An arginine on a loop near one end of the target chain offers a binder both a positive charge and a long side chain to lie against. The rest of the site is largely nonpolar, built from loops and helices. The target is an Immunity protein 35 domain-containing protein from Actinoplanes, and the binder was a three-helix miniprotein of 63 residues.

Target sequence: MGRPPAEQFLPARPAPVVIPRERAVELAEAALPVSDPLLVVAAVEEHPLGWLISWQTPAFLRTGSIYDMVVGMGPYLVDGGDGSVHQIPVAELNGWEGRYLREVKGVPDPDPLRDEIATIVHRDGTLPAMRHLRRACPALTVTQAKAYVTAVRDTGDHPPELAALTRPEPERSRLGFTTLTGPALAW

Starting binder: SEEQKRLLEQLQTPISPKAYAEILEELLNMPPEAFTEDEKQLLKDNIEYFNNAVEEAEKRGGQ

Computed backbone of the complex, before any changes:
């Protein structure tokens, strides 16, 4: 796998997968608990992972008065692929997409260092890859660097025990995502 | 911590802007390792935003 193609024609962004906007609103409204004050859809935003649905009181939408306003609830995400509905934690809005992919969809975080090492070891061999790796991760011993490079060359991934020394600490989700509704259809 | 989780869970419910800002202030008073510097700045910005908005509304409303 080489570097990304500079001039390859690709769609700029995948279309929302299978859940259209109107369906996403229906799914989000069905997942919303009955509340006092009553909440209605305030905004619907397209997102690469699906649809972000924001909520507000009807009174605030009419008046704009902060006394009618509620806050606190993060937006709901309606997953674009399966229609499941999740509440995004308000205090964790920064970087939530990576946490969602990891914790809800089971998608591993990107590992740019591993990808760099794969390129270098294929192109230039083990010693240059080890040199690059040890520059990026000075705590690695020579033996660990060789094990890392060899595993990437042979399998495409580093040994699991070296993750703590070579990957950034993943951000911990303080509350985790609340799944309000599972996949909308059994397809 | 349990107190941090309790405060964060309150933020997940529909609450007034004043109550929201008060909870954010309590979160900022927790031990420094609880949040990154970027997260702390986001909390401060939100506190300022909502406190100012409530103050302006009180001036117009004559409370």
């Amino acid at each position: 796998m080489g570097r990304p193609p500079a001039e390859q024609f690709l769609p700029a962004r995948p279309a929302p997968v299978v859940i259209p906007r109107e369906r996403a609103v229906e799914l989000a409204e069905a997942a919303l608990p009955v509340s006092d004050p009553l909440l209605v859809v305030a905004a619907v935003e397209e997102h690469p992972l699906g649809w972000l649905i924001s909520w507000q009181t009807p009174a605030f939408l009419r008046t704009g008065s902060i006394y009618d306003m509620v806050v606190g609830m993060g937006p709901y995400l309606v997953d674009g692929g399966d229609g499941s509905v999740h509440q995004i934690p308000v205090a964790e809005l920064n970087g939530w997409e990576g946490r969602y992919l990891r914790e809800v969809k089971g998608v591993p975080d990107p590992d740019p260092l591993r990808d760099e090492i794969a390129t270098i070891v294929h192109r230039d061999g083990t010693l240059p890859a080890m040199r690059h790796l040890r520059r990026a991760c000075p705590a690695l011993t020579v033996t660990q660097a060789k094990a890392y490079v060899t595993a990437v060359r042979d399998t495409g991934d580093h040994p699991p025990e070296l993750a703590a020394l070579t990957r950034p600490e993943p951000e911990r989700s303080r509350l985790g995502f609340t799944t309000l509704t599972g996949p909308a259809l059994a397809w | 911590s349990e107190e941090q989780k309790r405060l964060l869970e309150q933020l997940q419910t529909p609450i007034s802007p004043k109550a929201y800002a008060e909870i954010l202030e309590e979160l900022l008073n927790m031990p420094p390792e609880a949040f990154t510097e970027d997260e702390k700045q986001l909390l401060k910005d939100n506190i300022e935003y909502f406190n100012n908005a409530v103050e302006e509304a009180e001036k117009r409303g004559g409370q």

All structures and outcomes here were predicted by a model, and none was checked by experiment.

At the start, that arginine, R174, was met by binder L8, A34 and F35 and formed a salt bridge with binder E39. Binder Q12 lay against target P89 and L175, while binder P14, I15 and Y20 gathered around the target loop containing V71. Each variant was compared with the working design, the best one found up to that point.

The substitution V54Y, in the binder's third helix, increased predicted affinity. Valine had touched only target I66, whereas tyrosine reached both I66 and Y67. The larger ring probably helped by covering more of this nonpolar patch, and the variant became the working design.

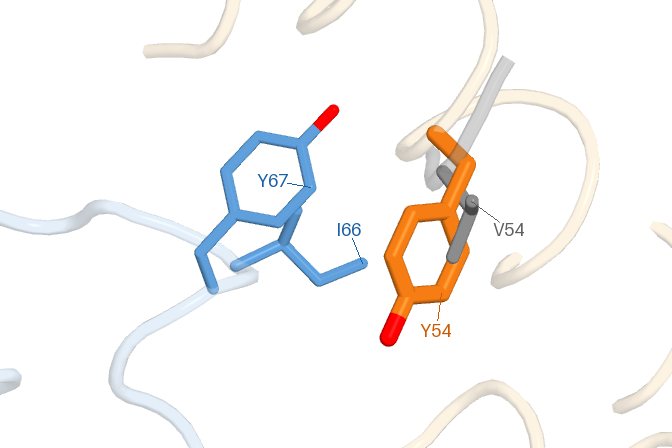
V54Y beside target I66 and Y67, with the old side chain in gray, the new one in orange and target residues in blue. The close-ups each come from a single predicted structure, whose polar contacts are dashed; the text follows the consensus of the predictions, so the two can differ.

Q12Y in the first helix, together with Q63I at the binder's C-terminus, ranked lower. Tyrosine kept glutamine's backbone hydrogen bond to target Q87 and its contacts with P89 and L175, and added hydrogen bonds to the backbone of L175 and G176. Binder residue 63 only grazed the target in either form. These contacts do not explain the decline, and the pair was dropped.

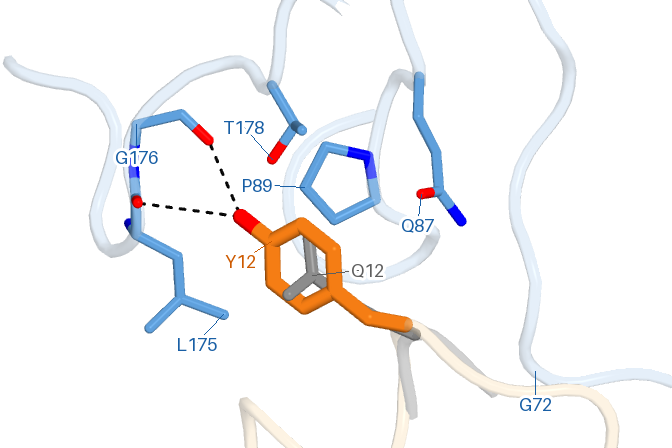
Q12Y among target Q87, P89, L175 and G176.

With I15F and A34Y, both in binder loops, predicted affinity decreased sharply. Phenylalanine preserved the backbone hydrogen bond to target V71 but lost isoleucine's packing against it. Tyrosine at 34 gave up alanine's backbone hydrogen bond to target R174 and hardly met that residue. Either ring may have been too bulky for its loop, and neither was kept.

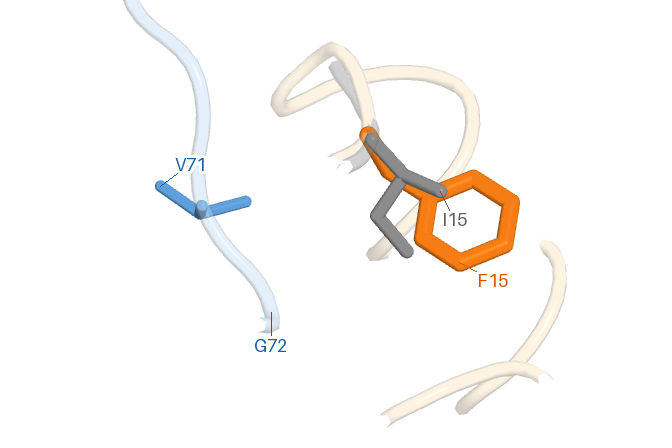
I15F next to target V71 and G72.

Q63E was predicted to be neutral. Glutamine had brushed target S65, I66 and Y67, and glutamate made no lasting contact, while binder Q12 picked up a hydrogen bond to the backbone of target V90. So loosely engaged a terminus probably had little to lose. The working design was unchanged.

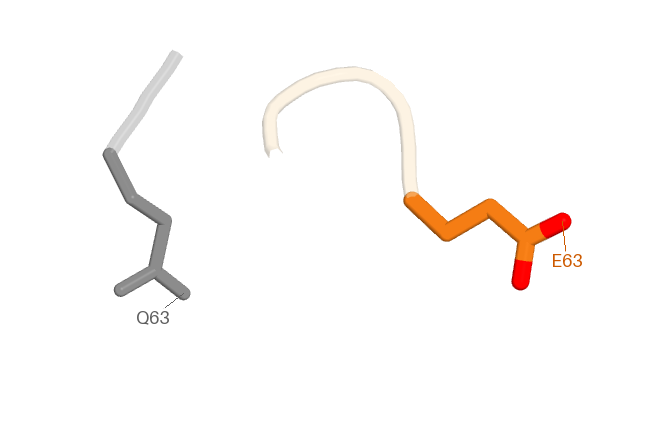
Q63E, with the old binder laid onto the new pose.

The variant carrying Q12E and Q41E ranked higher. Glutamate at 12 lost the backbone hydrogen bond to target Q87 but stayed against P89 and L175, added packing with V90, and hydrogen-bonded to the backbone of V90 and A91. Binder L11 also gained a backbone hydrogen bond with target M73. A carboxylate is a good acceptor for backbone NH groups, and residue 41 had no stable contact before or after, so Q12E is the likelier contributor, though it was not tried alone. Both were carried forward.

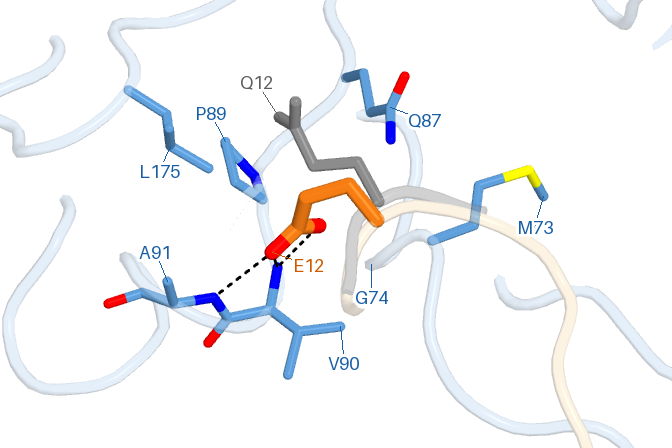
Q12E with target M73, Q87, P89, V90, A91 and L175.

N46V and Y54I, both in the third helix, were together predicted to be beneficial. Asparagine at 46 had had no regular partner, but valine rested on target A91. Isoleucine at 54 abandoned tyrosine's contacts with target I66 and Y67. The binder also shifted: its L42 settled against target R174 and L175, which its L8 left, its D45 reached target A91, and its L11 lost the bond to target M73. The gain may reflect this new seating of the third helix more than either side chain alone. Both substitutions entered the working design, replacing a tyrosine that had helped in the earlier pose.

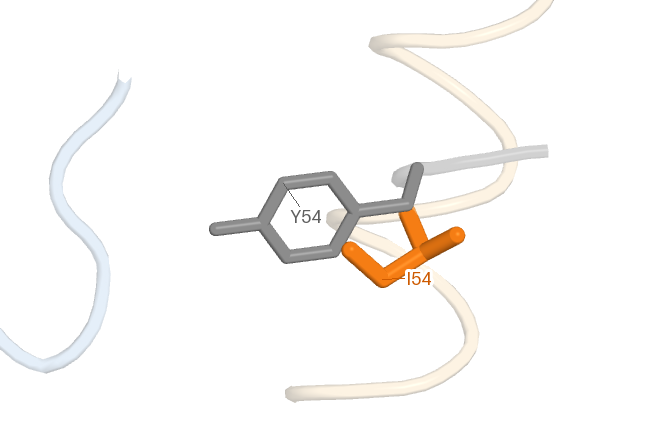
Y54I, with the old binder superimposed on the new pose.

D38N with E41F ranked far lower. Both acidic binder residues had lain against target R174, and neither replacement held a contact. The pose moved, taking binder L42 off target R174 and L175 and returning binder L8 there. Negative charge near the arginine plausibly helped seat the third helix, although the pair does not show which position mattered. The variant was discarded.

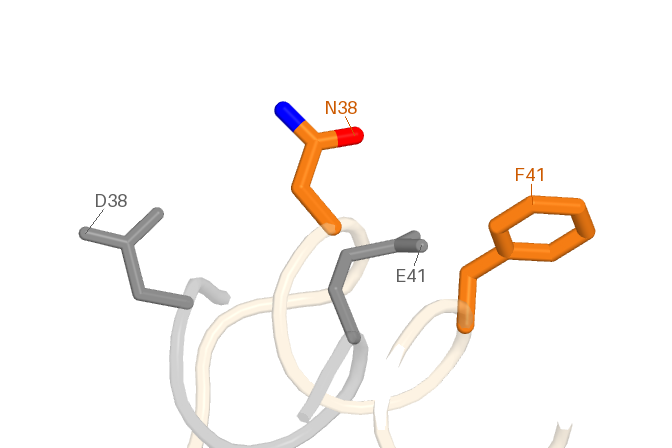
D38N and E41F, with the old binder overlaid on the new pose.

D45K caused a large decrease in predicted affinity. Aspartate had formed a salt bridge with target R174 and touched A91, and lysine did neither. As the binder moved, its L42 and V46 lost their contacts too. Reversing the charge probably turned attraction to the arginine into repulsion, and aspartate was retained.

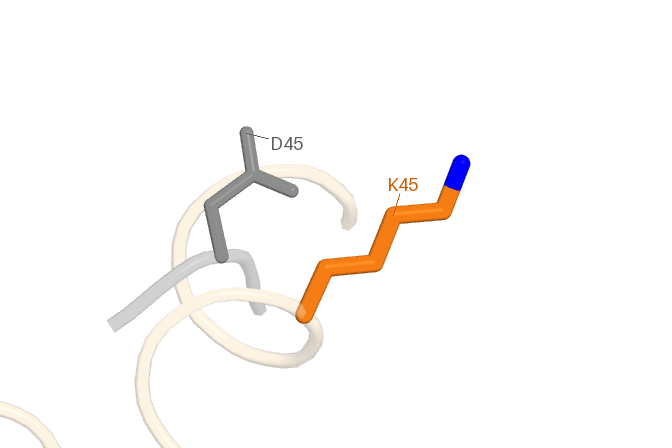
D45K, with the old binder laid onto the new pose.

L42Y and R60Y made the binder much less likely to bind, by the model. Leucine had nestled against target R174 and L175, and binder R60 against target F60. Neither tyrosine found a steady partner, and in the altered pose binder Y49 also left target V71. A ring may fit poorly in the space leucine filled, but the effects were not separated. Both were rejected.

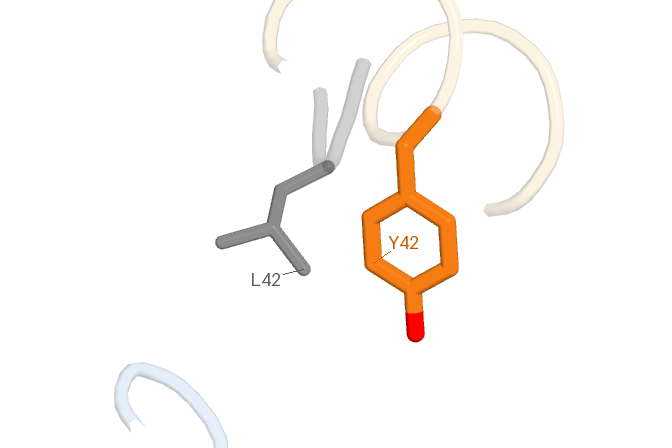
L42Y, with the old binder superimposed on the new pose.

The combination of D45G and A57G was predicted to be strongly deleterious. Glycine at 45 lost the salt bridge to target R174 and the contact with A91. At 57, alanine's packing against target F60 and M69 gave way to a glancing touch on Y67, and the pose changed. Glycine both removes a side chain and tends to destabilize helices, and either effect could have contributed. Neither substitution was kept.

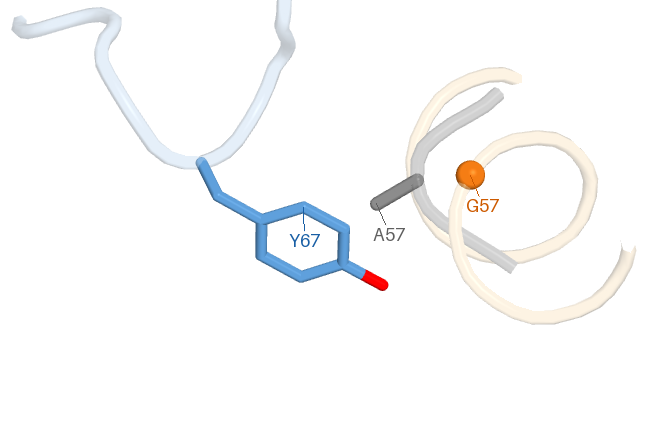
A57G near target Y67, with the old binder overlaid on the new pose.

F50L left predicted affinity about the same. Leucine lay against target V71 as phenylalanine had, while the contact with target A91 passed from binder D45 to binder L42. A nonpolar side chain apparently sufficed here without being aromatic. The working design kept F50.

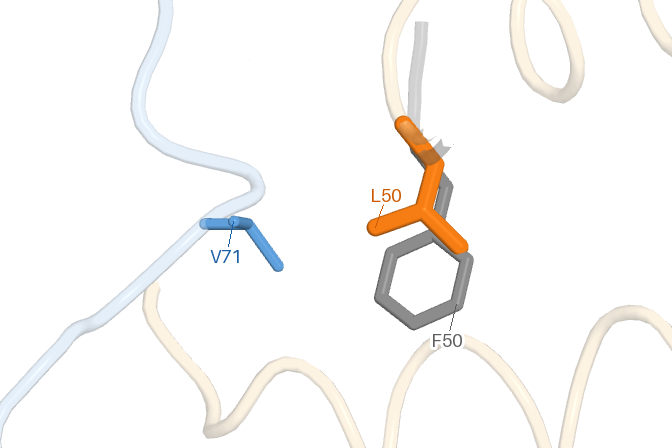
F50L beside target V71.

I15M and R60M together ranked level with the working design and were not adopted. Methionine at 15 maintained the backbone hydrogen bond to target V71, and methionine at 60 still met target F60, although binder P14 lost touch with target V70. This suggests that the binder's R60 had served through its hydrocarbon stem more than its charge.

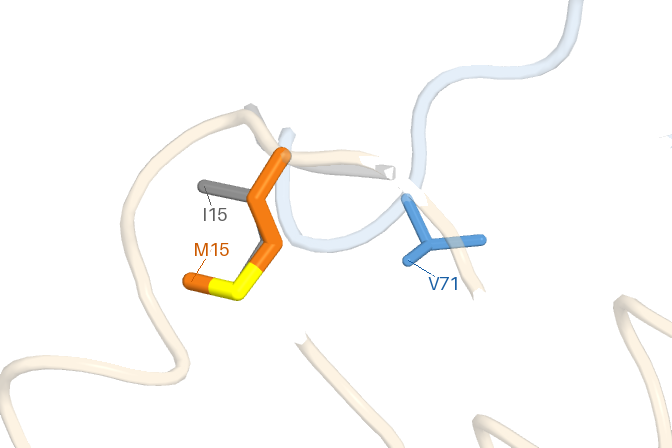
I15M next to target V71.

A57G on its own ranked far lower. Without alanine's methyl group, the contacts with target F60 and M69 disappeared, leaving only a faint one with Y67. The binder shifted, and even its distant L42 came off target R174 and L175. This substitution was thus enough for a large predicted loss without D45G, perhaps because alanine both steadied the helix and fitted closely against the target. Alanine stayed.

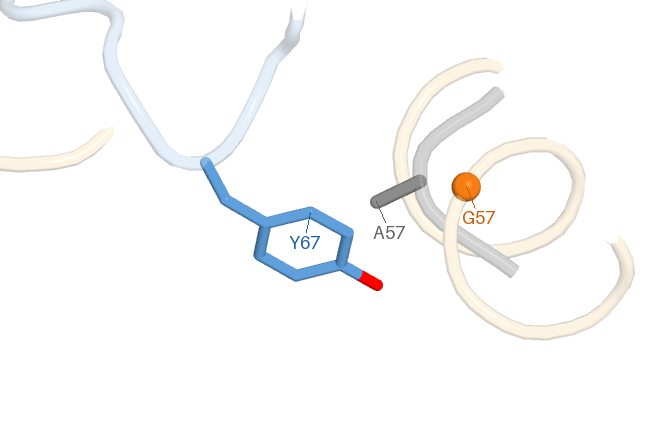
A57G and target Y67, with the old binder laid onto the new pose.

With L42K, predicted affinity fell steeply. Lysine lost leucine's contacts with target R174 and L175, and in the shifted pose binder D45 and V46 left target A91. A positive charge is probably a poor match for a spot bordered by arginine and leucine. Taken with the L42Y variant, this suggests a preference for an aliphatic, uncharged side chain, and leucine was retained.

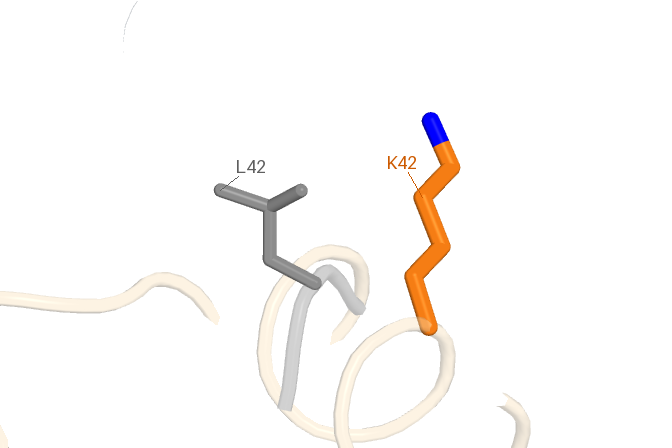
L42K, with the old binder superimposed on the new pose.

E12T and Y20S gave a variant that the model judged far less likely to bind. Threonine lacked glutamate's hydrogen bonds to the backbone of target V90 and A91 and only skimmed the surface. Serine, in the second helix, scarcely reached target V71, where tyrosine had covered V71 and G72. Binder Y49 lost its packing on those residues as well. Both replacements were probably too short, though their shares of the loss are unknown, and the variant was set aside.

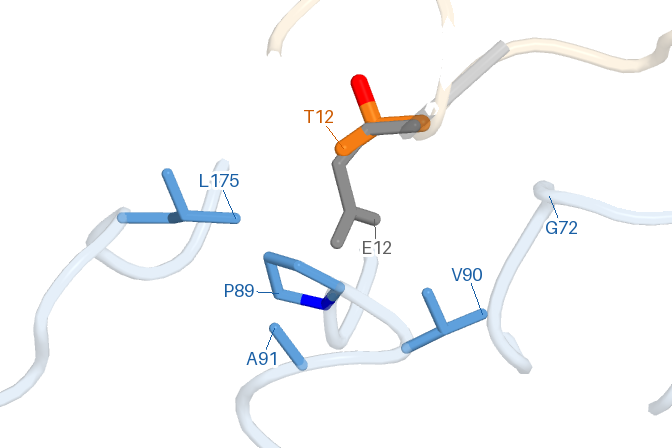
E12T among target G72, P89, V90, A91 and L175.

L11S with I15E was predicted to have little effect. Binder residue 11 remained at the fringe of target G72 and V90. Glutamate at 15 kept the backbone hydrogen bond to target V71, while binder P14 lost its contact with target V70. A main-chain bond can survive very different side chains, which may explain the tolerance. The working design stayed as it was.

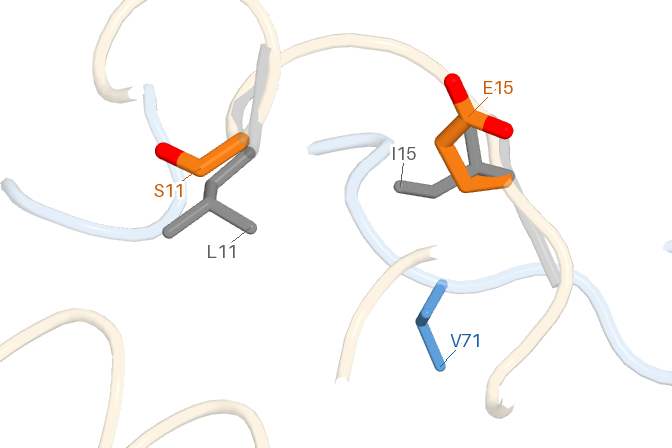
I15E and L11S with target V71.

D38R and R60I produced no clear change in rank and were not carried forward. Arginine at 38 still lay against target R174 and added hydrogen bonds to the backbone of S173 and R174, which may have offset the like charges. Isoleucine at 60 preserved the contact with target F60, and binder L42 gained one with target A91. An acid therefore did not appear essential at 38.

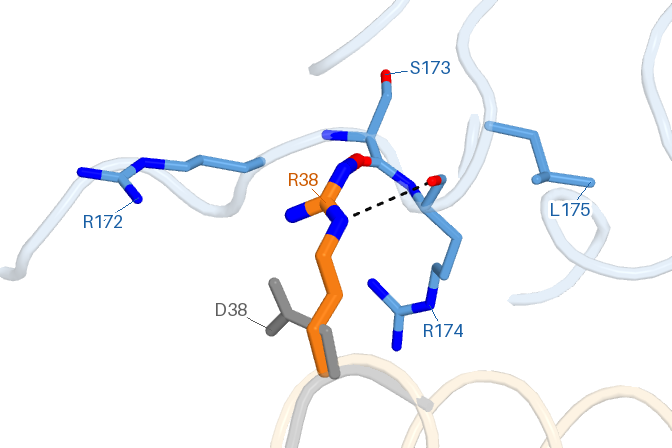
D38R beside target R172, S173, R174 and L175.

The best design overall carried Q12E, Q41E, N46V and V54I, the last reached by way of tyrosine. It ranked far higher than the starting binder, and its interface was predicted with confidence.

Final binder: SEEQKRLLEQLETPISPKAYAEILEELLNMPPEAFTEDEKELLKDVIEYFNNAIEEAEKRGGQ

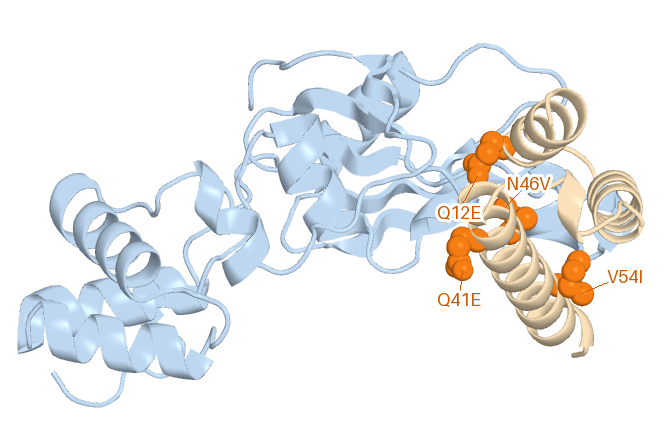
The final complex, with the target in pale blue, the binder in pale orange and side chains that differ from the start as orange spheres.

Against this target, the predictions favor a binder whose third helix runs from target R174 to target F60 and M69. Near the arginine, they favor aspartate at binder position 45 for the salt bridge and leucine at 42, with valine at 46 against target A91. Acids at 38 and 41 suit this region, although arginine was tolerated at 38. At the far end, they favor alanine at 57 and a side chain with an aliphatic surface, such as arginine, methionine or isoleucine, at 60.

In the middle of the site, the favored design uses glutamate at 12 to hydrogen-bond to the backbone of target V90 and A91, tyrosines at 20 and 49 to cover target V71 and G72, and a nonpolar residue at 50. Binder position 15 contributes through its backbone, and 11 and 63 appear permissive. The clearest things to avoid are lysine at 42 or 45 and glycine at 57. Paired substitutions also argue, less directly, against shortening 12 and 20, neutralizing 38 and 41 together, or placing aromatic rings at 12, 15, 34, 42 or 60.